Target, the phosphate-specific transport system accessory protein PhoU from Nocardiaceae: MRNAYTAQLGNLNADLCELAIGAEEAMRQASRALLDADLRAAEEVIARGEALAELGTRCEDEAVKVLALQAPVAADLRRVFSAVRISSDLARMVGLSVHIAEAARRRFPEPIVPTDLIEPFEEMARLCLEMCERIVAALQSSELEHVEDLDRMDDRVDELKSVVVDRVVAEDGPDVVNAVDVALLGRYFERYADQIVDVASRIVFFVSGRKN

Starting design, a 93-residue minibinder: MTEEEIRAAKDRIMRQILERLAEAERGDITPEEFKARLEEILGNSKNAAIVALPEEVLEAIARVKYLVHDGAPEDVIRAAMRRLREAIERARQ

Co-folded model of the target and the binder:
């Protein structure tokens, strides 16, 4: 058994966990920027976004090197293949958090979310953060119970996004300049939750060998 | 709005944006003037038509507005304007 190979697999998993924790924190700060008009939180997300994207690239590069040079088989192949896809999904999640933070900063000191839409956005943020905590726990432990119920939570985010759209198009909806920003914000949370479900399915695949 | 009215409004918005992009590309208007025209086009449109625009187009619109607002270098803004044109062209295929 090769110690260098085992160390590479362990390092890849540690880097994925670091990226996932970073993605969770970026969403937490982006949500604060959005909901609390917190300029410092927005600037922290934007500044960290480049470093997290670089970490994602490093994860992909390391996984490709293992695939190319070590010829992993069976469970190890599933793990390395999944790592490529998970790192890509996590990097997209970071990018969505940066977009949310940029939107909040652009309108600072004015809040971007209309008062009557604060509750839907608060709930979308809460759900996305809970979903993200679960994939972090699953990556750290390889215990699949952490990713149970994510489909239901994702469906709830989709429903809340529909509530946002209905409010935007209503006769007394927000000013048209804000309508673009609010519609995109709803979509960013929806896509964030979708990416978490994809990450969860990759975790199920590498732990159990079952495809979803 | 009816489905037909939304479809017509979306097409009108995208055509109007393309016309302003052509003016900016010729140098007839500055990027700041383009942003003002973009906001006029959206301000003359109903929210139902705006939210029905393809996501790619919405993101490109927001990106141009953001870069102009922050005073980004002109070449960066013009790159974003080219991406907006490309997004509209894809949406109309």
């Amino acid at each position: 058994m090769r110690n260098a190979y085992t160390a590479q697999l362990g390092n890849l998993n540690a880097d994925l966990c670091e990226l996932a924790i970073g993605a969770e924190e970026a969403m937490r700060q982006a949500s604060r920027a959005l909901l609390d008009a917190d300029l410092r939180a927005a600037e922290e997300v934007i500044a960290r976004g480049e470093a997290l994207a670089e970490l994602g690239t490093r994860c992909e590069d390391e996984a490709v090197k293992v695939l190319a040079l070590q010829a992993p088989v069976a469970a190890d192949l599933r793990r390395v293949f999944s790592a490529v896809r998970i790192s890509s999904d996590l990097a997209r999640m970071v990018g969505l958090s940066v977009h949310i933070a940029e939107a909040a900063r652009r309108r600072f000191p004015e809040p971007i979310v209309p008062t009557d839409l604060i509750e839907p956005f608060e709930e979308m943020a809460r759900l996305c953060l809970e979903m993200c905590e679960r994939i972090v726990a699953a990556l750290q432990s390889s215990e699949l119970e952490h990713v149970e119920d994510l489909d239901r939570m994702d469906d709830r985010v989709d429903e809340l996004k529909s509530v946002v759209v209905d409010r935007v198009v209503a006769e007394d909806g927000p000013d048209v300049v804000n309508a673009v920003d609010v519609a995109l914000l709803g979509r960013y949370f929806e896509r964030y939750a979708d990416q978490i479900v994809d990450v969860a399915s990759r975790i199920v695949f590498f732990v159990s060998g079952r495809k979803n | 709005m009816t489905e037909e009215e939304i479809r017509a409004a979306k097409d009108r918005i995208m055509r109007q944006i393309l016309e302003r992009l052509a003016e900016a590309e010729r140098g007839d208007i500055t990027p700041e003037e383009f942003k003002a025209r973009l906001e006029e086009i959206l301000g003359n449109s109903k929210n139902a038509a705006i939210v029905a625009l393809p996501e790619e187009v919405l993101e490109a619109i927001a990106r141009v507005k953001y870069l102009v607002h922050d005073g980004a270098p002109e070449d960066v803004i013009r790159a974003a304007m080219r991406r907006l044109r490309e997004a509209i062209e894809r949406a109309r295929q």

The site is largely helical. It includes a mostly nonpolar patch (target V168, V169, V176, A179, V180, A183 and L184), a loop around P174, and charged residues including E102, R105, R106, D181, R187 and R191. The binder faces it mainly with helices 3 and 4. Residues numbered above 100 always belong to the target.

All structures and binding outcomes here come from computation, not from measurement. Each candidate is made from, and compared with, the best design so far, called the parent.

Q: The first candidate changes helix 4 with E to Y at position 59, R to M at position 63 and Y to R at position 66. Binder E59 forms a salt bridge with target R191, R63 has no stable contact, and Y66 lies against R106. What happens?

A: The candidate is a poorer predicted binder, and the parent stays. No reliable pose emerges. Losing the salt bridge and bringing an arginine near target R106 could both hurt, but the mutations cannot be judged separately.

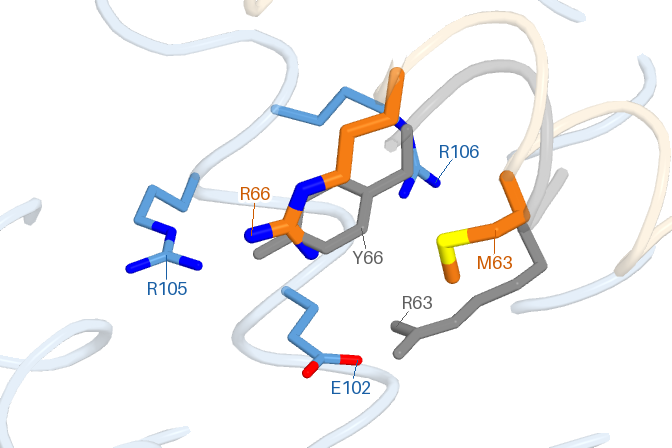
Y to R at position 66 and R to M at position 63 are shown with target E102, R105 and R106, with old side chains gray, new ones orange and target residues blue. The close-ups each come from a single predicted structure, whose polar contacts are dashed; a bond that most other predictions lack is treated as absent in the text.

Q: Binder L58, in helix 4, rests on target V180 and L184. What does L to K at position 58 do?

A: It is predicted to strengthen binding and is carried forward. K58 keeps both contacts and adds A183, although binder E55 stops packing against R191 and Y66 against R106. Lysine's long hydrocarbon stem can probably cover this nonpolar surface while its charged tip stays in water.

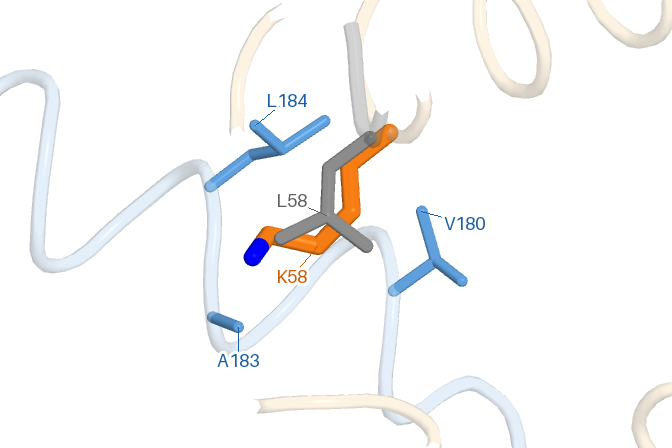
L to K at position 58 is shown with target V180, A183 and L184.

Q: Binder K10, in helix 1, makes no lasting contact with the target. How does K to V at position 10 fare?

A: Predicted binding is essentially unchanged, so the parent is kept. Binder Y66 regains its contact with R106, but V10 itself stays off the interface, which probably explains the neutral result.

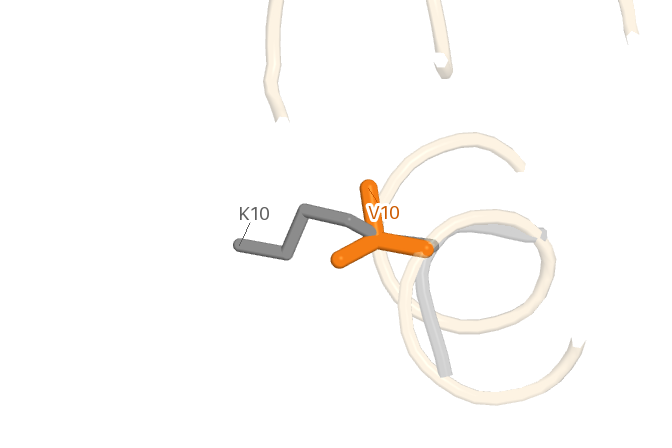
K to V at position 10 is shown, with no target residue near enough to draw.

Q: Binder R63, in helix 4, now just grazes target E102. What follows from R to Q at position 63?

A: The calculation strongly disfavors it, and it is dropped. Q63 has no persistent contact, while Y66 again meets R106. Arginine may offer a longer-range attraction to E102, but the contacts alone do not explain so large an effect.

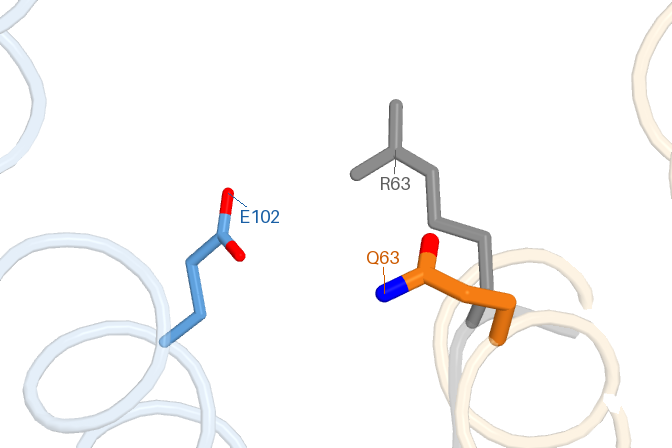
R to Q at position 63 is shown with target E102.

Q: This candidate combines M to R at position 14, D to E at position 28 and Y to Q at position 66. Binder M14 (helix 1) and D28 (a loop) have no regular target contact, while Y66 lies against E102 and R105 and hydrogen-bonds to R105. What is the result?

A: It is a much better predicted binder, and all three mutations enter the parent. Q66 packs against target E102 and R106 and hydrogen-bonds to R106, while R14 and E28 remain off the interface. A flexible, neutral amide plausibly suits this patch of mixed charges, though no candidate tests it alone.

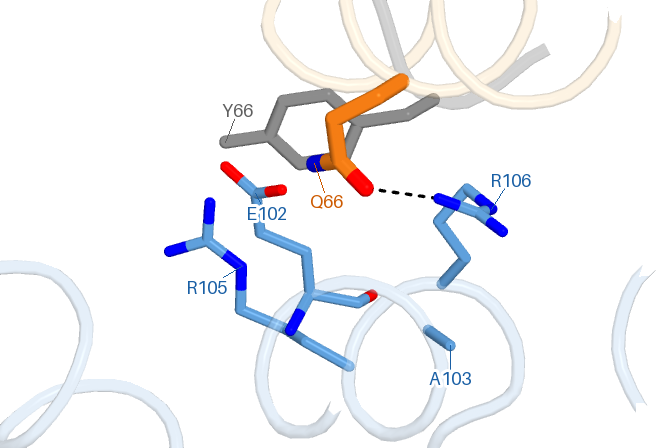
Y to Q at position 66 is shown with target E102, A103, R105 and R106.

Q: Binder A48, in helix 3, sits against target V169. What about A to S at position 48?

A: It is predicted to weaken binding sharply and is discarded. S48 still touches V169, so the contacts offer no explanation. Serine's lower tendency to form a helix may contribute.

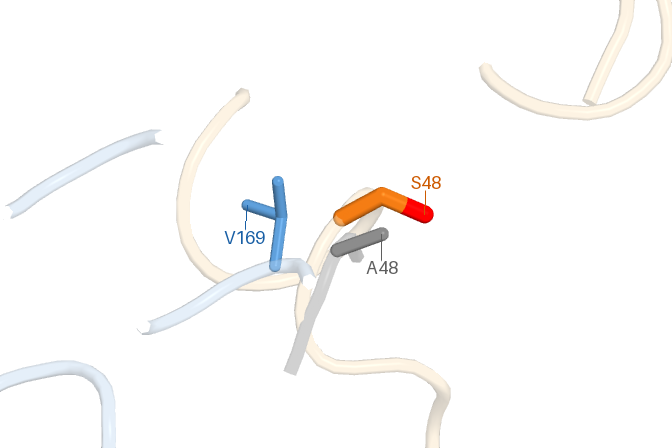
A to S at position 48 is shown with target V169.

Q: Consider I to K at position 50, K to R at position 58 and E to H at position 59. Binder I50, in helix 3, rests on target A179 and V180, K58 covers V180, A183 and L184, and E59 pairs with R191. How do these fare together?

A: The combination is heavily disfavored by the calculation, so the parent stands. The binder cannot be placed with confidence. Adding charge against the nonpolar patch and removing the acidic partner of R191 are both plausible costs, but neither is isolated.

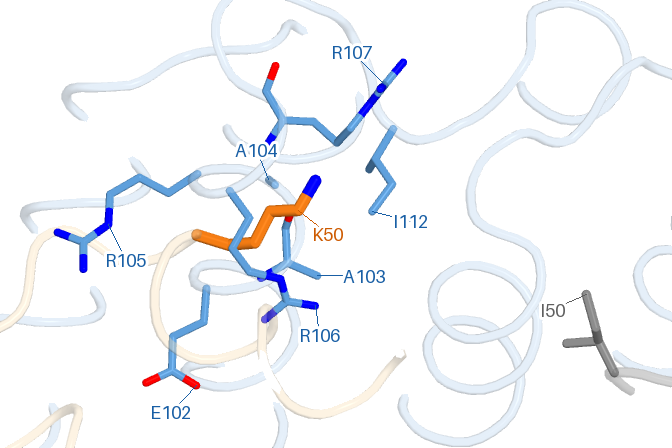
I to K at position 50 is shown overlaid on the parent's pose, with target E102 through R107 and I112 drawn.

Q: Binder A62, in helix 4, only brushes target R106, D181 and L184. What is the effect of A to L at position 62?

A: It is predicted to weaken binding and is not kept. Yet L62 packs against V180, D181 and L184, binder E59 gains contact with L184, and K65 hydrogen-bonds to N178. Leucine may crowd the interface or shield charged D181 from water. More contact need not mean better predicted binding.

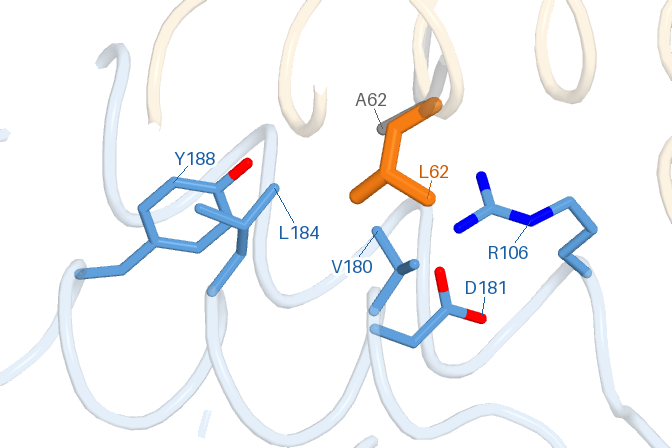
A to L at position 62 is shown with target R106, V180, D181, L184 and Y188.

Q: Binder A48 still sits against target V169. What happens with A to E at position 48?

A: The calculation rates it about level with the parent, which is retained. E48 keeps the V169 contact. Polarity alone therefore cannot explain the serine result. Glutamate, like alanine, suits a helix, and its stem may supply the nonpolar contact.

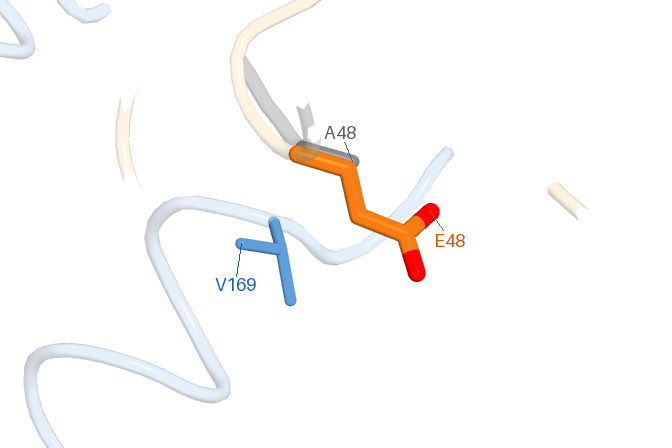
A to E at position 48 is shown with target V169.

Q: Binder I61, in helix 4, makes only glancing contact with target V180. What does I to F at position 61 bring?

A: The result is a far poorer predicted binder, and isoleucine stays. No dependable pose is found. The rigid ring may not fit, either against the target or among the binder's own helices.

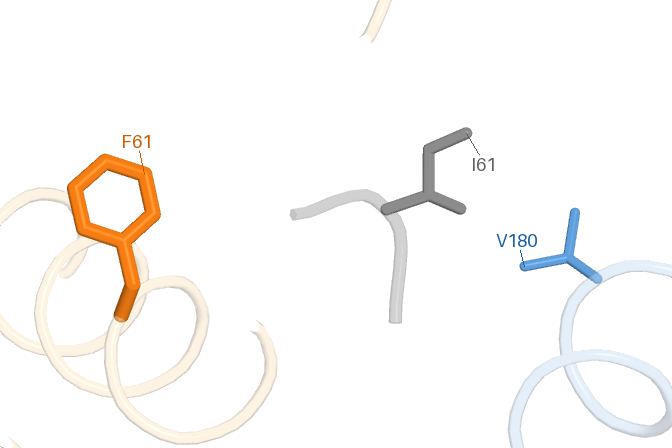
I to F at position 61 is shown overlaid on the parent's pose, with target V180.

Q: Binder N47, in helix 3, touches target V168 and hydrogen-bonds to its backbone. How does N to Y at position 47 compare?

A: Predicted binding weakens greatly, and the mutation is set aside. Y47 packs against V168, V176 and A179 and hydrogen-bonds to the V176 backbone, but the bond to V168 is gone. A bulky ring seems a poor substitute for an amide beside this loop.

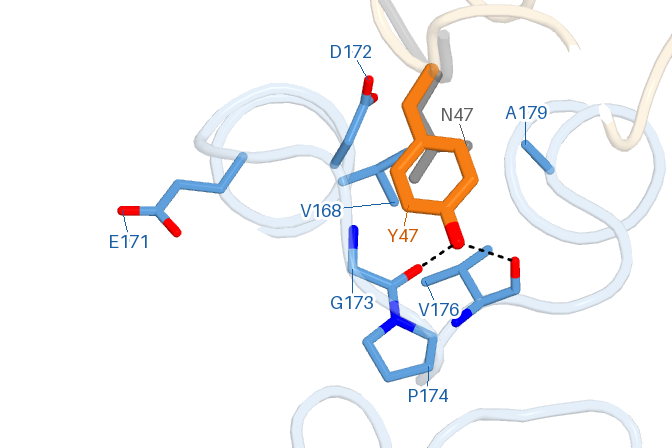
N to Y at position 47 is shown with target V168, P174, V176, A179 and neighboring loop residues.

Q: Take A to L at position 48, K to R at position 58 and H to R at position 69. Binder A48 meets target V169, K58 lies across V180, A183 and L184, and H69, in helix 4, leans on R106. What is the outcome?

A: The calculation strongly disfavors the set, leaving the parent in place. The model settles on no trustworthy pose. Binder R69 could repel target R106, and the larger side chains at 48 and 58 could fit badly, but the cause is unresolved.

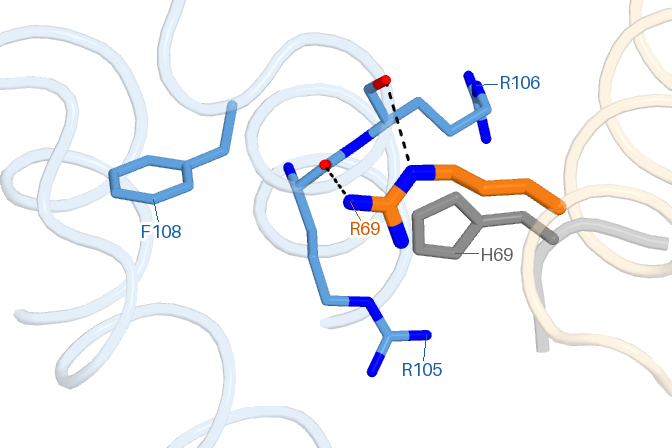
H to R at position 69 is shown with target R105, R106 and F108.

Q: Another candidate has K to R at position 58, I to M at position 61 and K to Q at position 65, all in helix 4. Binder K58 covers target V180, A183 and L184, I61 skims V180, and K65 forms a salt bridge with D181 while lying near the like-charged R106. How does it do?

A: It is a much poorer predicted binder and is not adopted. R58 keeps only L184, M61 still skims V180, and Q65 merely brushes R106 and R107. Reduced packing and the lost D181 salt bridge are likely contributors. Every candidate with R58 has fared badly, though always alongside other mutations.

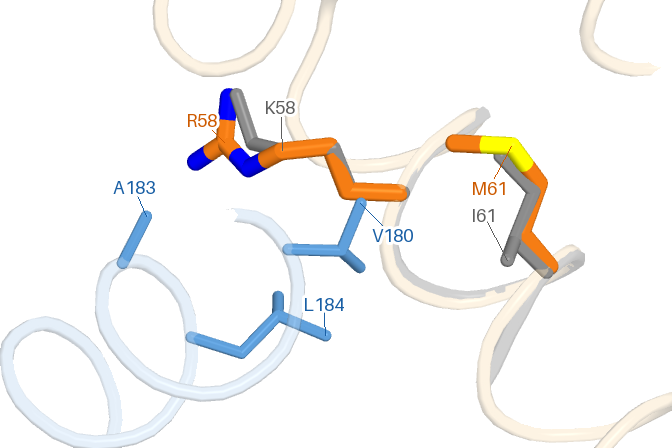
K to R at position 58 and I to M at position 61 are shown with target V180, A183 and L184.

Q: Binder N47 still contacts target V168 and bonds to its backbone. What does N to Q at position 47 do?

A: The calculation favors it, and it joins the parent. Q47 hydrogen-bonds to the backbone of V168, P174 and V176 and packs against V168, D175 and V176. Binder V51 also picks up contact with V168. The extra methylene probably lets the amide reach the loop while keeping the V168 bond that tyrosine loses.

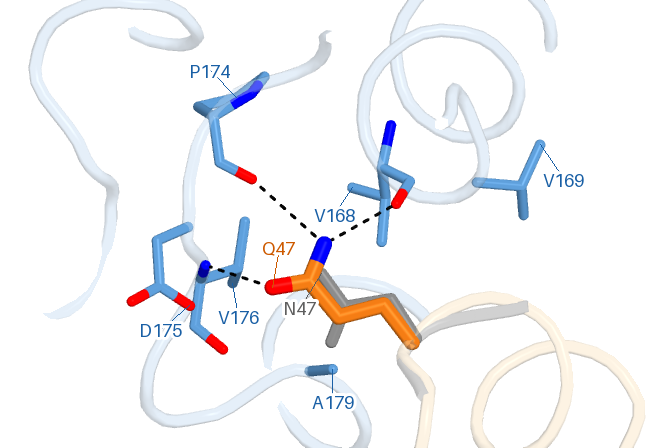
N to Q at position 47 is shown with target V168, V169, P174, D175, V176 and A179.

Q: Now take Q to W at position 47, E to Y at position 59 and K to S at position 65. Binder Q47 bonds to the backbone of target V168, P174 and V176, E59 pairs with R191, and K65 pairs with D181 and lies against R106. What results?

A: The mutations are predicted to weaken binding greatly, and the parent remains. No credible pose is obtained. The amide and both salt-bridging side chains disappear at once, so their separate costs are unknown.

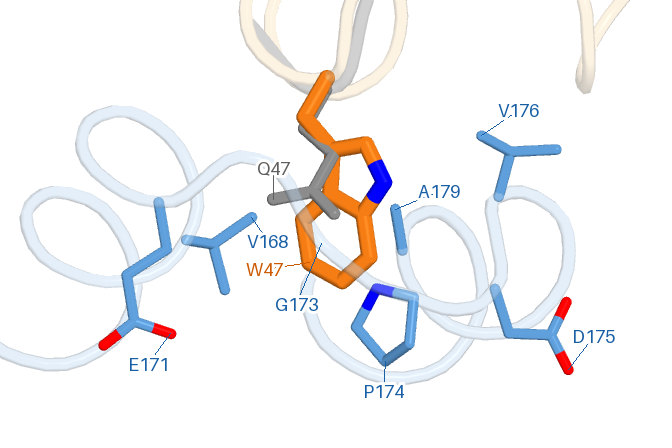
Q to W at position 47 is shown with target V168, P174, D175, V176, A179 and neighboring loop residues.

The best design overall carries M to R at position 14, D to E at position 28, N to Q at position 47, L to K at position 58 and Y to Q at position 66. It is a far better predicted binder than the starting design, with a confidently modelled interface.

Final design: MTEEEIRAAKDRIRRQILERLAEAERGEITPEEFKARLEEILGNSKQAAIVALPEEVKEAIARVKQLVHDGAPEDVIRAAMRRLREAIERARQ

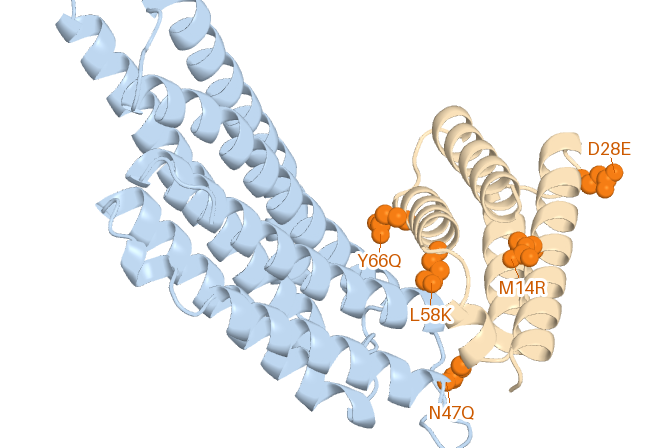
The whole final complex shows the target in pale blue and the binder in pale orange, with side chains that differ from the start as orange spheres.

For this target, the predictions favor glutamine at binder position 47, reaching the backbone of target V168, P174 and V176, and lysine at 58, lying across V180, A183 and L184. Each is supported by a single mutation. Nonpolar binder L42, A48, I50 and V51 cover the rest of the nonpolar patch, and position 48 also tolerates glutamate.

Around that patch, the favored design pairs charges: binder E55 with target R187 and R191, E59 with R191, K65 with D181, and D70 with R105. Binder Q66 and H69 meet R106. These roles rest on modelled contacts or grouped mutations, so they are less certain.

The predictions argue against tyrosine at 47, serine at 48, phenylalanine at 61, leucine at 62 and glutamine in place of R63. More tentatively, they also disfavor arginine at 58 and replacing E59 or K65.